# Design review: a minibinder for the LCL3 nuclease domain

The target is the TNase-like domain of the probable endonuclease LCL3 from Clavispora lusitaniae.

Target sequence: RKLYGKVTRVGDGDNFRFFHTPGGVLLGWGWLRKIPDTRSGLKDQTLMVRLCGVDAPERSHFGKPAQPFSEEALQWLQSYVGGRSVTITPYSIDQYKRVVARAQVWRWTGKRDVSAEMLRNGLGVVYEANSGAEFGENEGWYRRLEEKAKRRRRGMWSL

The site under review combines strand residues, including His20, Leu47 and the run from Pro90 to Ile93, with loops that carry Pro22, Leu32, Arg33 and Asp44 to Thr46.

The binder is a 65-residue minibinder with two helices, and it starts without a reliable placement on the target.

Starting sequence: QLPPGMTFQEGLWRYIQATLDAQKRKQAKKEAGGDDDEPVEAYFTEEERQISRNVMAEAARQRAQ

Predicted structure:
């Protein structure tokens, strides 16, 4: 089931805060909520969404220093979805109470999968942890995008 | 209305979990050879239906203010 909403904050390269708005739930959701335009009005009204299938650079290194591409991934995600309406397809809720989901955003080129675009640009790796990562039907596609980004030395693969 | 002390955020998490669980029940019935032409909401337990009603009611109250 898809949920519609607006990205209200991007704090990391692989997650964002999401204010659910109408259209993804029968009749009652779409016209019932007004989006607050203040942080205090948003308190306890948003979900933390974790992008499915991708891990941003900063979390892939135990004991390693901060990664330069962690800032690039954050800035890219902020630019790509920040303040925009997106749809999410929830797959699970993880131990940190984040909704693990596929996120899609409308661009002039059509509807785009946010996880796929991060992989295409070399700003993340396919998430291979075995504890609830969900790909839907997209694992093969995500892996091909990651491999192409490696071959073209995009983003983190340029090092 | 949501139980005292429960944020709308938590109510929405519980609704999402209920929907995911209902989808699993629907899929399990389909794999057992059953008819699955019912919407996912038909596979909610009564507790899960109450969660859905509570979240909808709270959203309506917030809009009215």
């Amino acid at each position: 089931r898809k949920l519609y909403g607006k990205v209200t904050r991007v704090g990391d390269g692989d997650n964002f805060r999401f204010f659910h708005t109408p259209g993804g739930v029968l009749l009652g959701w779409g016209w019932l909520r007004k989006i607050p335009d203040t942080r205090s009005g948003l308190k306890d009204q948003t979900l933390m969404v974790r992008l499915c299938g991708v891990d941003a650079p900063e979390r892939s290194h135990f004991g390693k220093p901060a990664q330069p591409f962690s800032e690039e991934a954050l800035q890219w995600l902020q630019s790509y979805v920040g303040g925009r309406s997106v749809t999410i397809t929830p797959y699970s809720i993880d131990q940190y109470k984040r909704v693990v989901a596929r996120a899609q955003v409308w661009r002039w080129t059509g509807k785009r999968d946010v996880s796929a675009e991060m992989l295409r640009n070399g700003l993340g790796v396919v998430y291979e942890a075995n504890s609830g990562a969900e790909f839907g039907e997209n694992e093969g596609w995500y892996r091909r995008l990651e491999e192409k980004a490696k071959r073209r030395r995009r983003g983190m693969w340029s090092l | 209305q949501l139980p005292p002390g429960m944020t709308f955020q938590e109510g929405l998490w519980r609704y999402i979990q209920a929907t995911l669980d209902a989808q699993k029940r629907k899929q399990a019935k389909k794999e057992a050879g059953g008819d699955d032409d019912e919407p996912v909401e038909a596979y909610f337990t009564e507790e899960e239906r109450q969660i859905s009603r509570n979240v909808m009611a709270e959203a309506a109250r917030q809009r009215a203010q």

All structures here are computed, and every change in binding is a prediction rather than a measurement. Each mutant is built on and compared with the baseline, the best design up to that point.

## Arginine 63 to glutamate

For arginine 63 to glutamate, the call is that predicted binding is essentially unchanged. The mutation reverses a charge in the binder's second helix. Neither version settles convincingly on the target, so there are no dependable contacts to compare. The starting design remains the baseline.

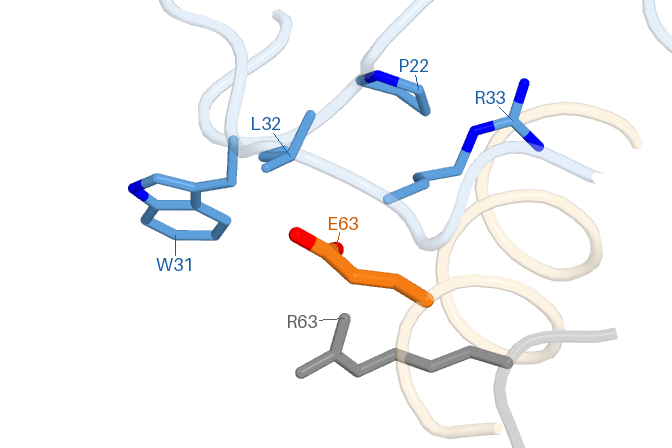
Arginine 63 to glutamate, with the old side chain in gray, the new one in orange, and target Pro22, Trp31, Leu32 and Arg33 in blue. In every panel, a dashed line is a polar contact in that particular model; the discussion ignores those that don't recur across predictions.

## Methionine 6 to glutamate

The thing to know about methionine 6 to glutamate is that it weakens the predicted interaction. A flexible, nonpolar side chain in a binder loop becomes an acid. With the placement uncertain before and after, the loss has no structural explanation, and the mutation is dropped.

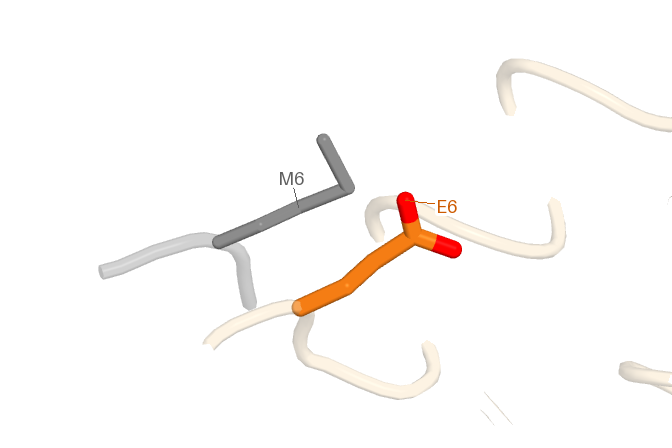
Methionine 6 to glutamate, with no target residue near enough to draw.

## Glutamine 17 to glutamate and methionine 56 to leucine

On this prediction, glutamine 17 to glutamate with methionine 56 to leucine would make binding weaker. The first helix gains a negative charge, and the second trades a flexible side chain for a branched one. The binder still has no trustworthy position, and the two effects cannot be separated. Neither mutation is kept.

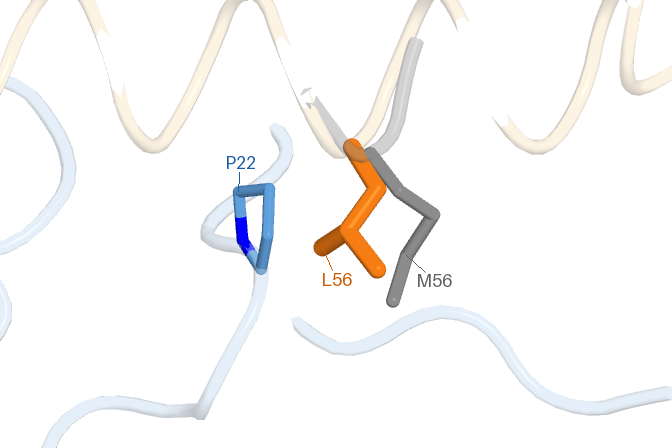
Methionine 56 to leucine near target Pro22, with the old binder superimposed on the new pose.

## Phenylalanine 8 to leucine and valine 55 to isoleucine

The computed binding outlook for phenylalanine 8 to leucine with valine 55 to isoleucine is likely negative. Both positions stay hydrophobic, as the first helix loses an aromatic ring and the second gains a little bulk. The complex remains too uncertain to show why, and the baseline stands.

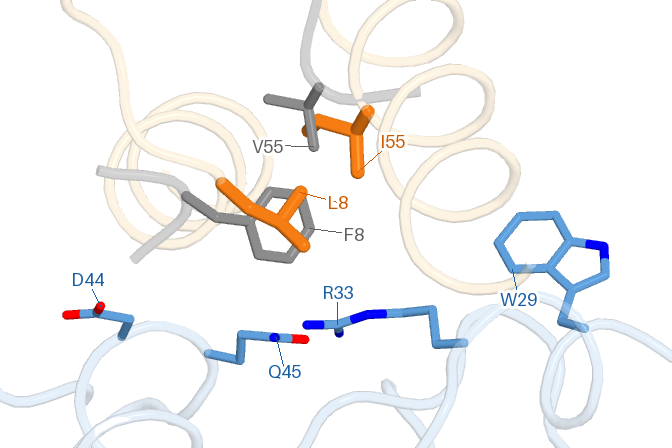
Phenylalanine 8 to leucine and valine 55 to isoleucine, with target Trp29, Arg33, Asp44 and Gln45.

## Methionine 56 to phenylalanine and arginine 63 to glutamate

For the mutant combining methionine 56 to phenylalanine with arginine 63 to glutamate, we expect weaker binding than the baseline's. The charge reversal is about neutral alone, which casts suspicion on the rigid ring at position 56. There is no reliable geometry to check that inference against, and the pair is set aside.

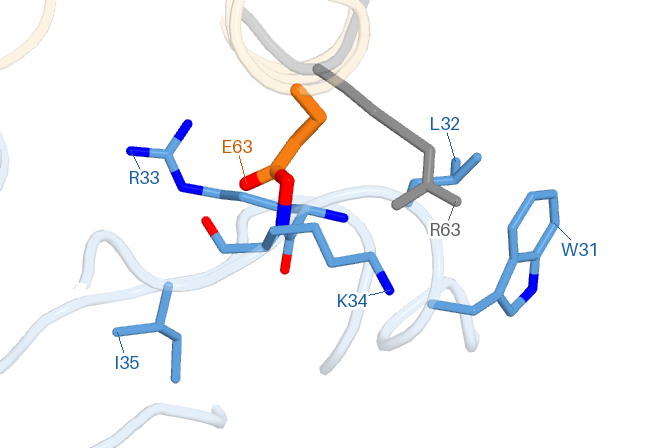
Arginine 63 to glutamate beside target Trp31, Leu32, Arg33, Lys34 and Ile35.

## Phenylalanine 8 to tyrosine and leucine 20 to phenylalanine

Relative to the baseline, phenylalanine 8 to tyrosine with leucine 20 to phenylalanine greatly strengthens the predicted association. The previously unsettled binder now has defined contacts. Its Tyr8 hydrogen-bonds to target His20 and lies against both His20 and Arg33, while its Phe20 covers target Pro90, Tyr91, Ser92 and Ile93.

Tyrosine adds a hydroxyl suited to pairing with histidine, and phenylalanine offers a broad face to the strand. Together they plausibly anchor the first helix at two separate points, though neither can take the credit alone. This mutant becomes the baseline.

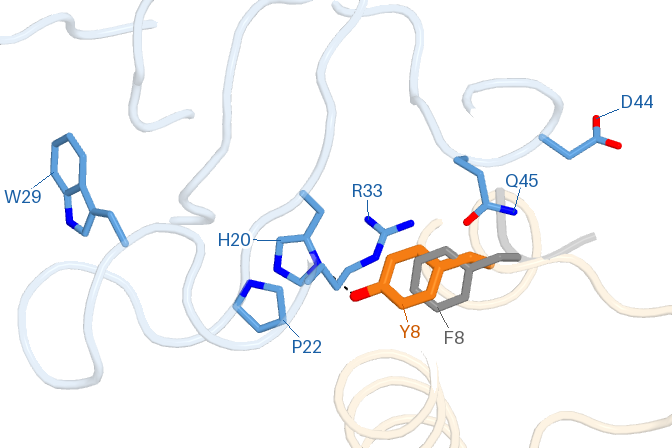
Phenylalanine 8 to tyrosine among target His20, Pro22, Trp29, Arg33, Asp44 and Gln45.

## Tryptophan 13 to leucine

The call on tryptophan 13 to leucine is improved predicted binding. In the binder's first helix, Trp13 touches target Leu47 and Lys97, whereas Leu13 sits against Leu47 and Ile93. A compact aliphatic side chain may fit these two aliphatic partners better than a bulky indole does. Leu13 is carried forward.

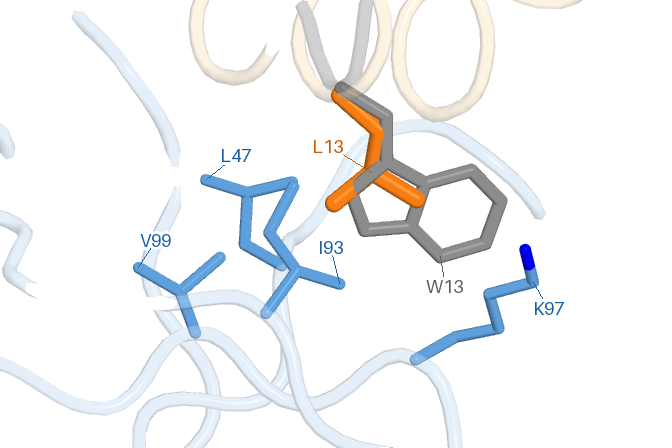
Tryptophan 13 to leucine, with target Leu47, Ile93, Lys97 and Val99.

## Phenylalanine 20 to isoleucine and alanine 60 to leucine

The main point about phenylalanine 20 to isoleucine with alanine 60 to leucine is that the modelled interaction weakens. Binder Ile20 keeps target Tyr91 and Ser92 but loses the ring's reach to Pro90 and Ile93. On the second helix, Leu60 rests on target Leu32, which alanine only grazes.

The reduced strand coverage may outweigh that added packing, although contacts also shift around target Arg1, Leu3 and Trp31. Both mutations are dropped.

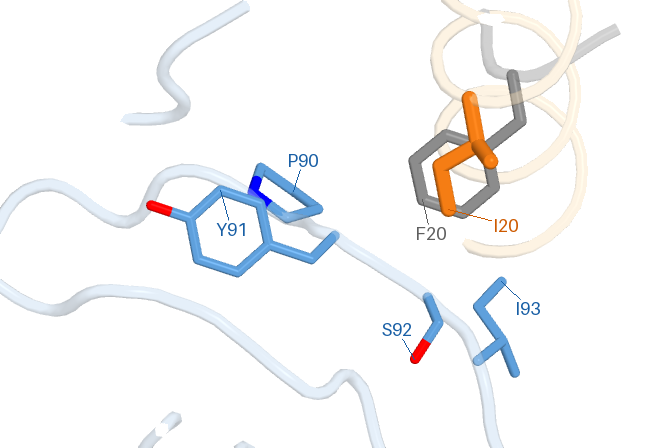
Phenylalanine 20 to isoleucine against target Pro90, Tyr91, Ser92 and Ile93.

## Phenylalanine 20 to isoleucine and alanine 59 to proline

As modelled, phenylalanine 20 to isoleucine with alanine 59 to proline would make binding weaker. Binder Ile20 again misses target Pro90 and Ile93. Pro59 adds target Pro22 and Leu32 to alanine's contact with Arg33, but proline lacks a backbone NH and may strain the second helix.

Binder Tyr8 also loses its packing against target His20, and binder Gln9 its backbone hydrogen bond to target Asp44. Either mutation could contribute, and the baseline stays.

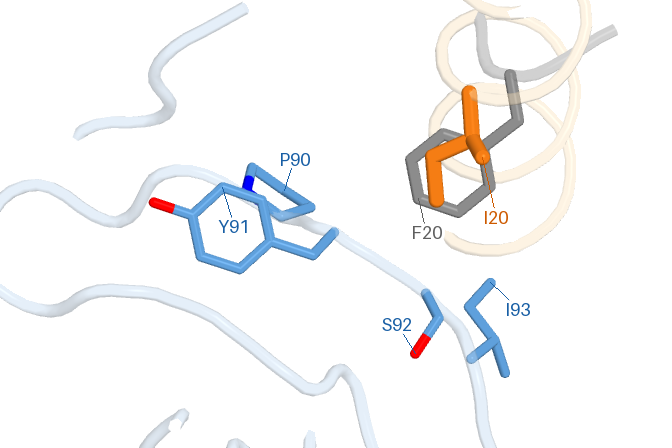
Phenylalanine 20 to isoleucine beside the target stretch from Pro90 to Ile93.

## Alanine 60 to valine

The predicted binding outlook for alanine 60 to valine is likely neutral. Valine turns a glancing contact with target Leu32 into fuller packing, while binder Arg63 leaves target Trp31 and the contacts around target Arg1 rearrange. A little more hydrophobic bulk seems tolerated here without net benefit, so Ala60 stays.

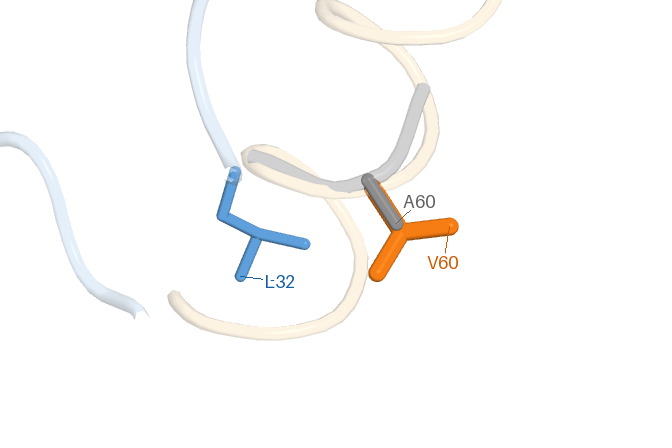
Alanine 60 to valine next to target Leu32.

## Aspartate 21 to asparagine

For the aspartate 21 to asparagine mutant, we expect binding on par with the baseline's. Neither side chain makes a lasting target contact from this first-helix position, which may be why removing the charge matters little. Shifts elsewhere, including loss of the salt bridge from binder Glu41 to target Arg1, have no clear net effect. Asp21 stays.

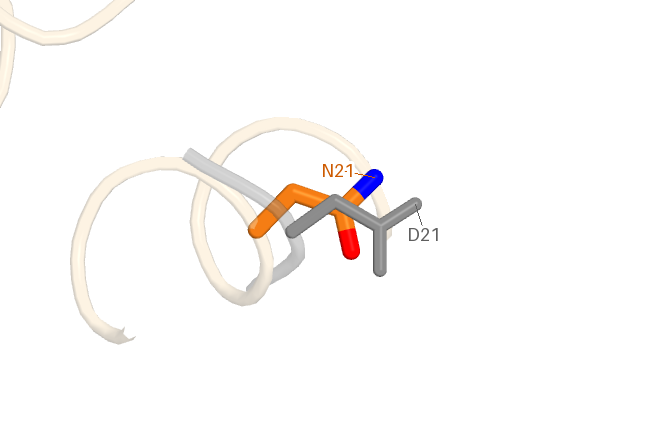
Aspartate 21 to asparagine, with no target residue within drawing distance.

## Tyrosine 8 to serine and alanine 59 to aspartate

Compared with the baseline, tyrosine 8 to serine with alanine 59 to aspartate sharply weakens the computed association. Binder Ser8 hydrogen-bonds to target Arg33 and touches Gln45, but gives up tyrosine's hydrogen bond and packing with His20. Binder Asp59 replaces alanine's packing against target Arg33 with a salt bridge and also meets Pro22.

Nearby, binder Thr7 and Gln9 lose their packing against target Asp44, and Gln9 loses its hydrogen bond to the Thr46 backbone. The new polar pairings apparently cannot repay these losses, though the blame cannot be divided. Neither mutation is kept.

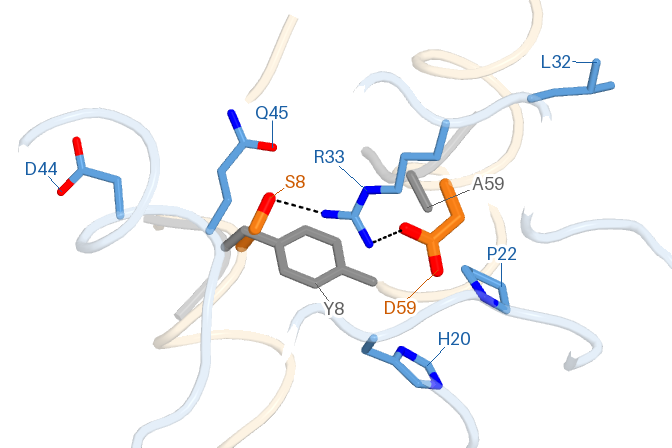
Tyrosine 8 to serine and alanine 59 to aspartate, with target His20, Pro22, Leu32, Arg33, Asp44 and Gln45.

## Glycine 11 to leucine and asparagine 54 to aspartate

For glycine 11 to leucine with asparagine 54 to aspartate, the call is improved predicted binding. Neither position holds a steady target contact before or after. Elsewhere, binder Gln62 gains packing against target Arg33, and binder Arg63 loses target Trp31.

These contacts do not clearly explain the gain. Replacing a flexible glycine could steady the first helix, but that is an inference, and neither mutation is tested alone. Both enter the baseline.

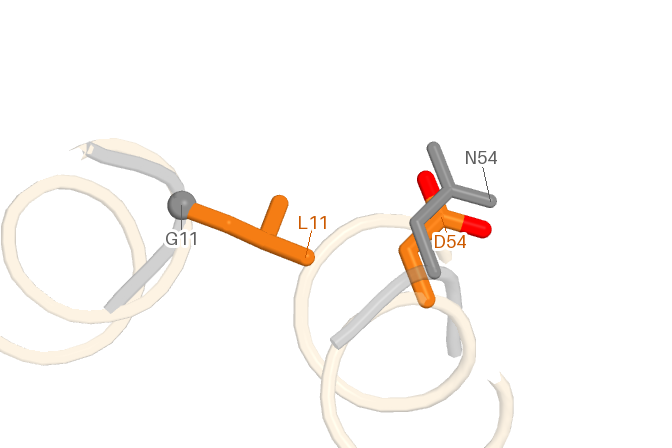
Glycine 11 to leucine and asparagine 54 to aspartate, with no target residue close enough to show.

## Tyrosine 8 to phenylalanine and phenylalanine 20 to isoleucine

What matters about tyrosine 8 to phenylalanine with phenylalanine 20 to isoleucine is that it weakens the predicted interaction. Lacking the hydroxyl, binder Phe8 loses target His20 and lies against Arg33 and Gln45. Ile20 again covers only target Tyr91 and Ser92, and several second-helix contacts rearrange. Both proposed anchors change at once, so their shares are unknown. The baseline stands.

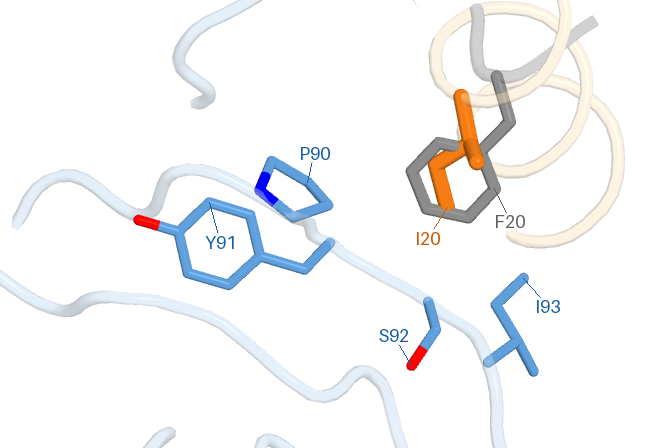
Phenylalanine 20 to isoleucine, shown with target Pro90 through Ile93.

## Phenylalanine 20 to asparagine

On this prediction, phenylalanine 20 to asparagine would make binding weaker. Binder Asn20 gains a hydrogen bond to the backbone of target Tyr91 but forfeits the ring's packing from Pro90 to Ile93. This mutant isolates position 20 and suggests that broad nonpolar coverage is worth more here than a polar bond formed in competition with water. Phe20 stays.

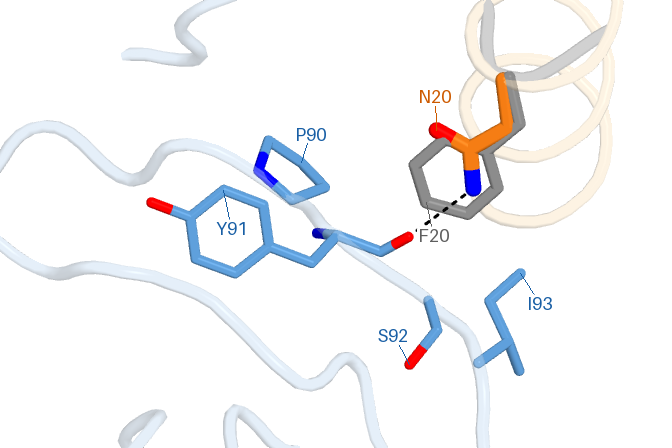
Phenylalanine 20 to asparagine against target Pro90, Tyr91, Ser92 and Ile93.

## Alanine 59 to tryptophan

The modelled binding outlook for alanine 59 to tryptophan is strongly negative. In the current baseline, binder Ala59 nestles among target Pro22, Leu32 and Arg33, whereas Trp59 contacts His20 and Pro22. Binder Tyr8 loses its packing against that same histidine, and binder Ile16 loses target Pro90 and Val99. The indole probably outgrows alanine's space and disturbs the first helix's seating. It is not kept.

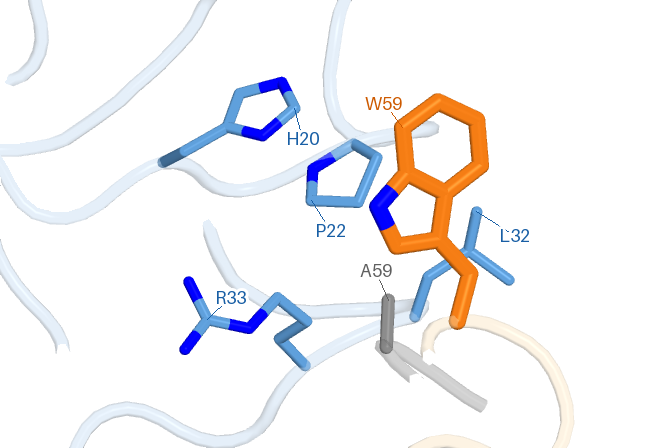
Alanine 59 to tryptophan among target His20, Pro22, Leu32 and Arg33.

## Glutamine 17 to leucine

With glutamine 17 to leucine, we expect binding to roughly match the baseline's. Binder Leu17 settles against target Ile93, which glutamine only brushes, but binder Leu13 and Phe20 both lose contact with that residue. The new packing seems to replace existing packing instead of adding to it. Gln17 stays.

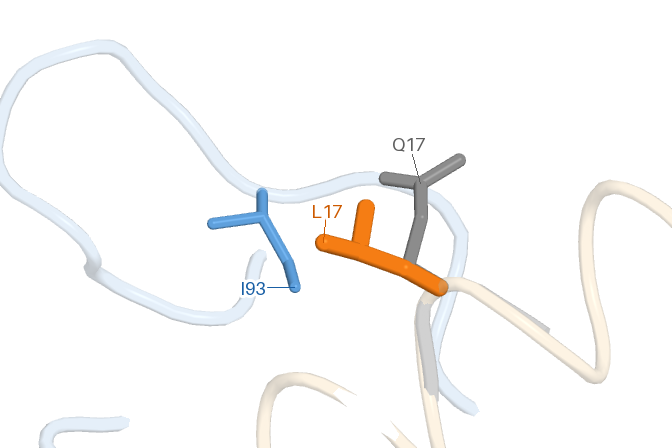
Glutamine 17 to leucine beside target Ile93.

## Phenylalanine 20 to leucine and glutamine 62 to glutamate

Relative to the baseline, phenylalanine 20 to leucine with glutamine 62 to glutamate weakens the predicted association. Like isoleucine, Leu20 reaches only target Tyr91 and Ser92. On the second helix, Glu62 forms a salt bridge with target Arg33, giving up glutamine's packing there and its hydrogen bonds to Arg33 and Gln45. Binder Arg63 also comes close to the like-charged target Lys34.

Loss of the ring fits the other position 20 results, but the glutamate may contribute too. Neither mutation is kept.

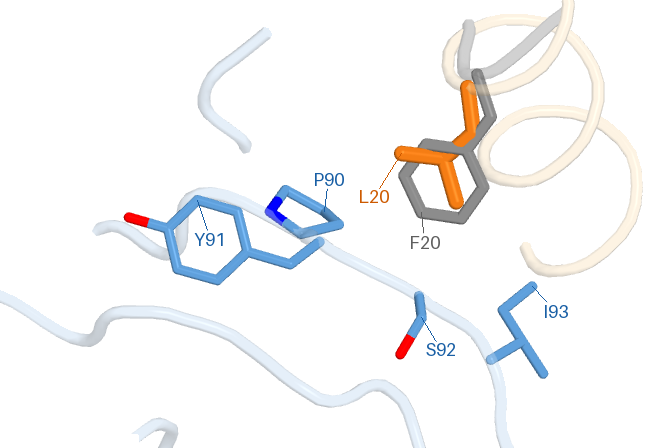
Phenylalanine 20 to leucine against target Pro90 through Ile93.

## The resulting design

The best design carries phenylalanine 8 to tyrosine, glycine 11 to leucine, tryptophan 13 to leucine, leucine 20 to phenylalanine and asparagine 54 to aspartate. Its predicted binding is far better than the starting design's, with moderate confidence in the modelled interface.

Final sequence: QLPPGMTYQELLLRYIQATFDAQKRKQAKKEAGGDDDEPVEAYFTEEERQISRDVMAEAARQRAQ

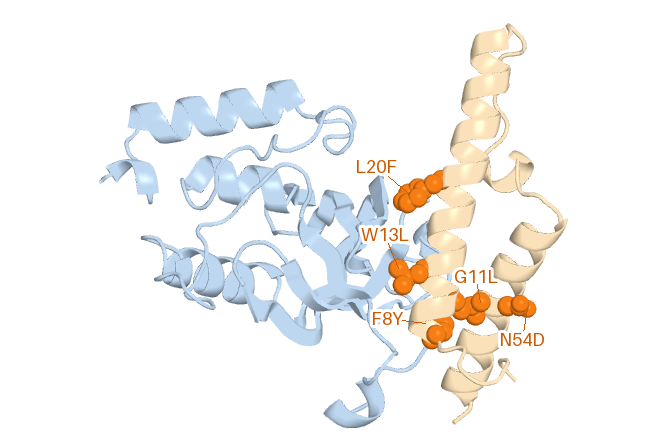
The whole final complex, with the target in pale blue, the binder in pale orange and the side chains that differ from the start as orange spheres.

## What this target wants from a binder

The predictions favor a first helix with an aromatic residue toward each end of its binding face: Tyr8 to hydrogen-bond with target His20, and Phe20 to span target Pro90 to Ile93. Once Phe20 is in place, every mutant that replaces it fares worse, though only asparagine is tested alone. The evidence for Tyr8 comes entirely from paired mutations.

Between the rings, the favored surface is aliphatic. Binder Leu12, Leu13 and Ile16 together cover target Leu47, Ile93 and Val99, and leucine is preferred to tryptophan at position 13. Binder Gln9 adds hydrogen bonds to the target backbone at Asp44 and Thr46.

On the second helix, Met56, Ala59, Ala60 and Arg63 meet the target patch of Pro22, Leu32 and Arg33, while Gln62 hydrogen-bonds to target Arg33 and Gln45. The predictions favor a small, helix-friendly alanine at position 59 and tolerate valine at 60. They also favor keeping Leu11 and Asp54 as a pair, although neither steadily touches the target.

The changes to avoid, on these predictions, are removing either ring and crowding position 59. A new contact is not enough to justify a mutation: both mutants that add a salt bridge to target Arg33 also lose a ring and fare worse, and extra hydrophobic packing from position 17 or 60 brings no expected gain in binding.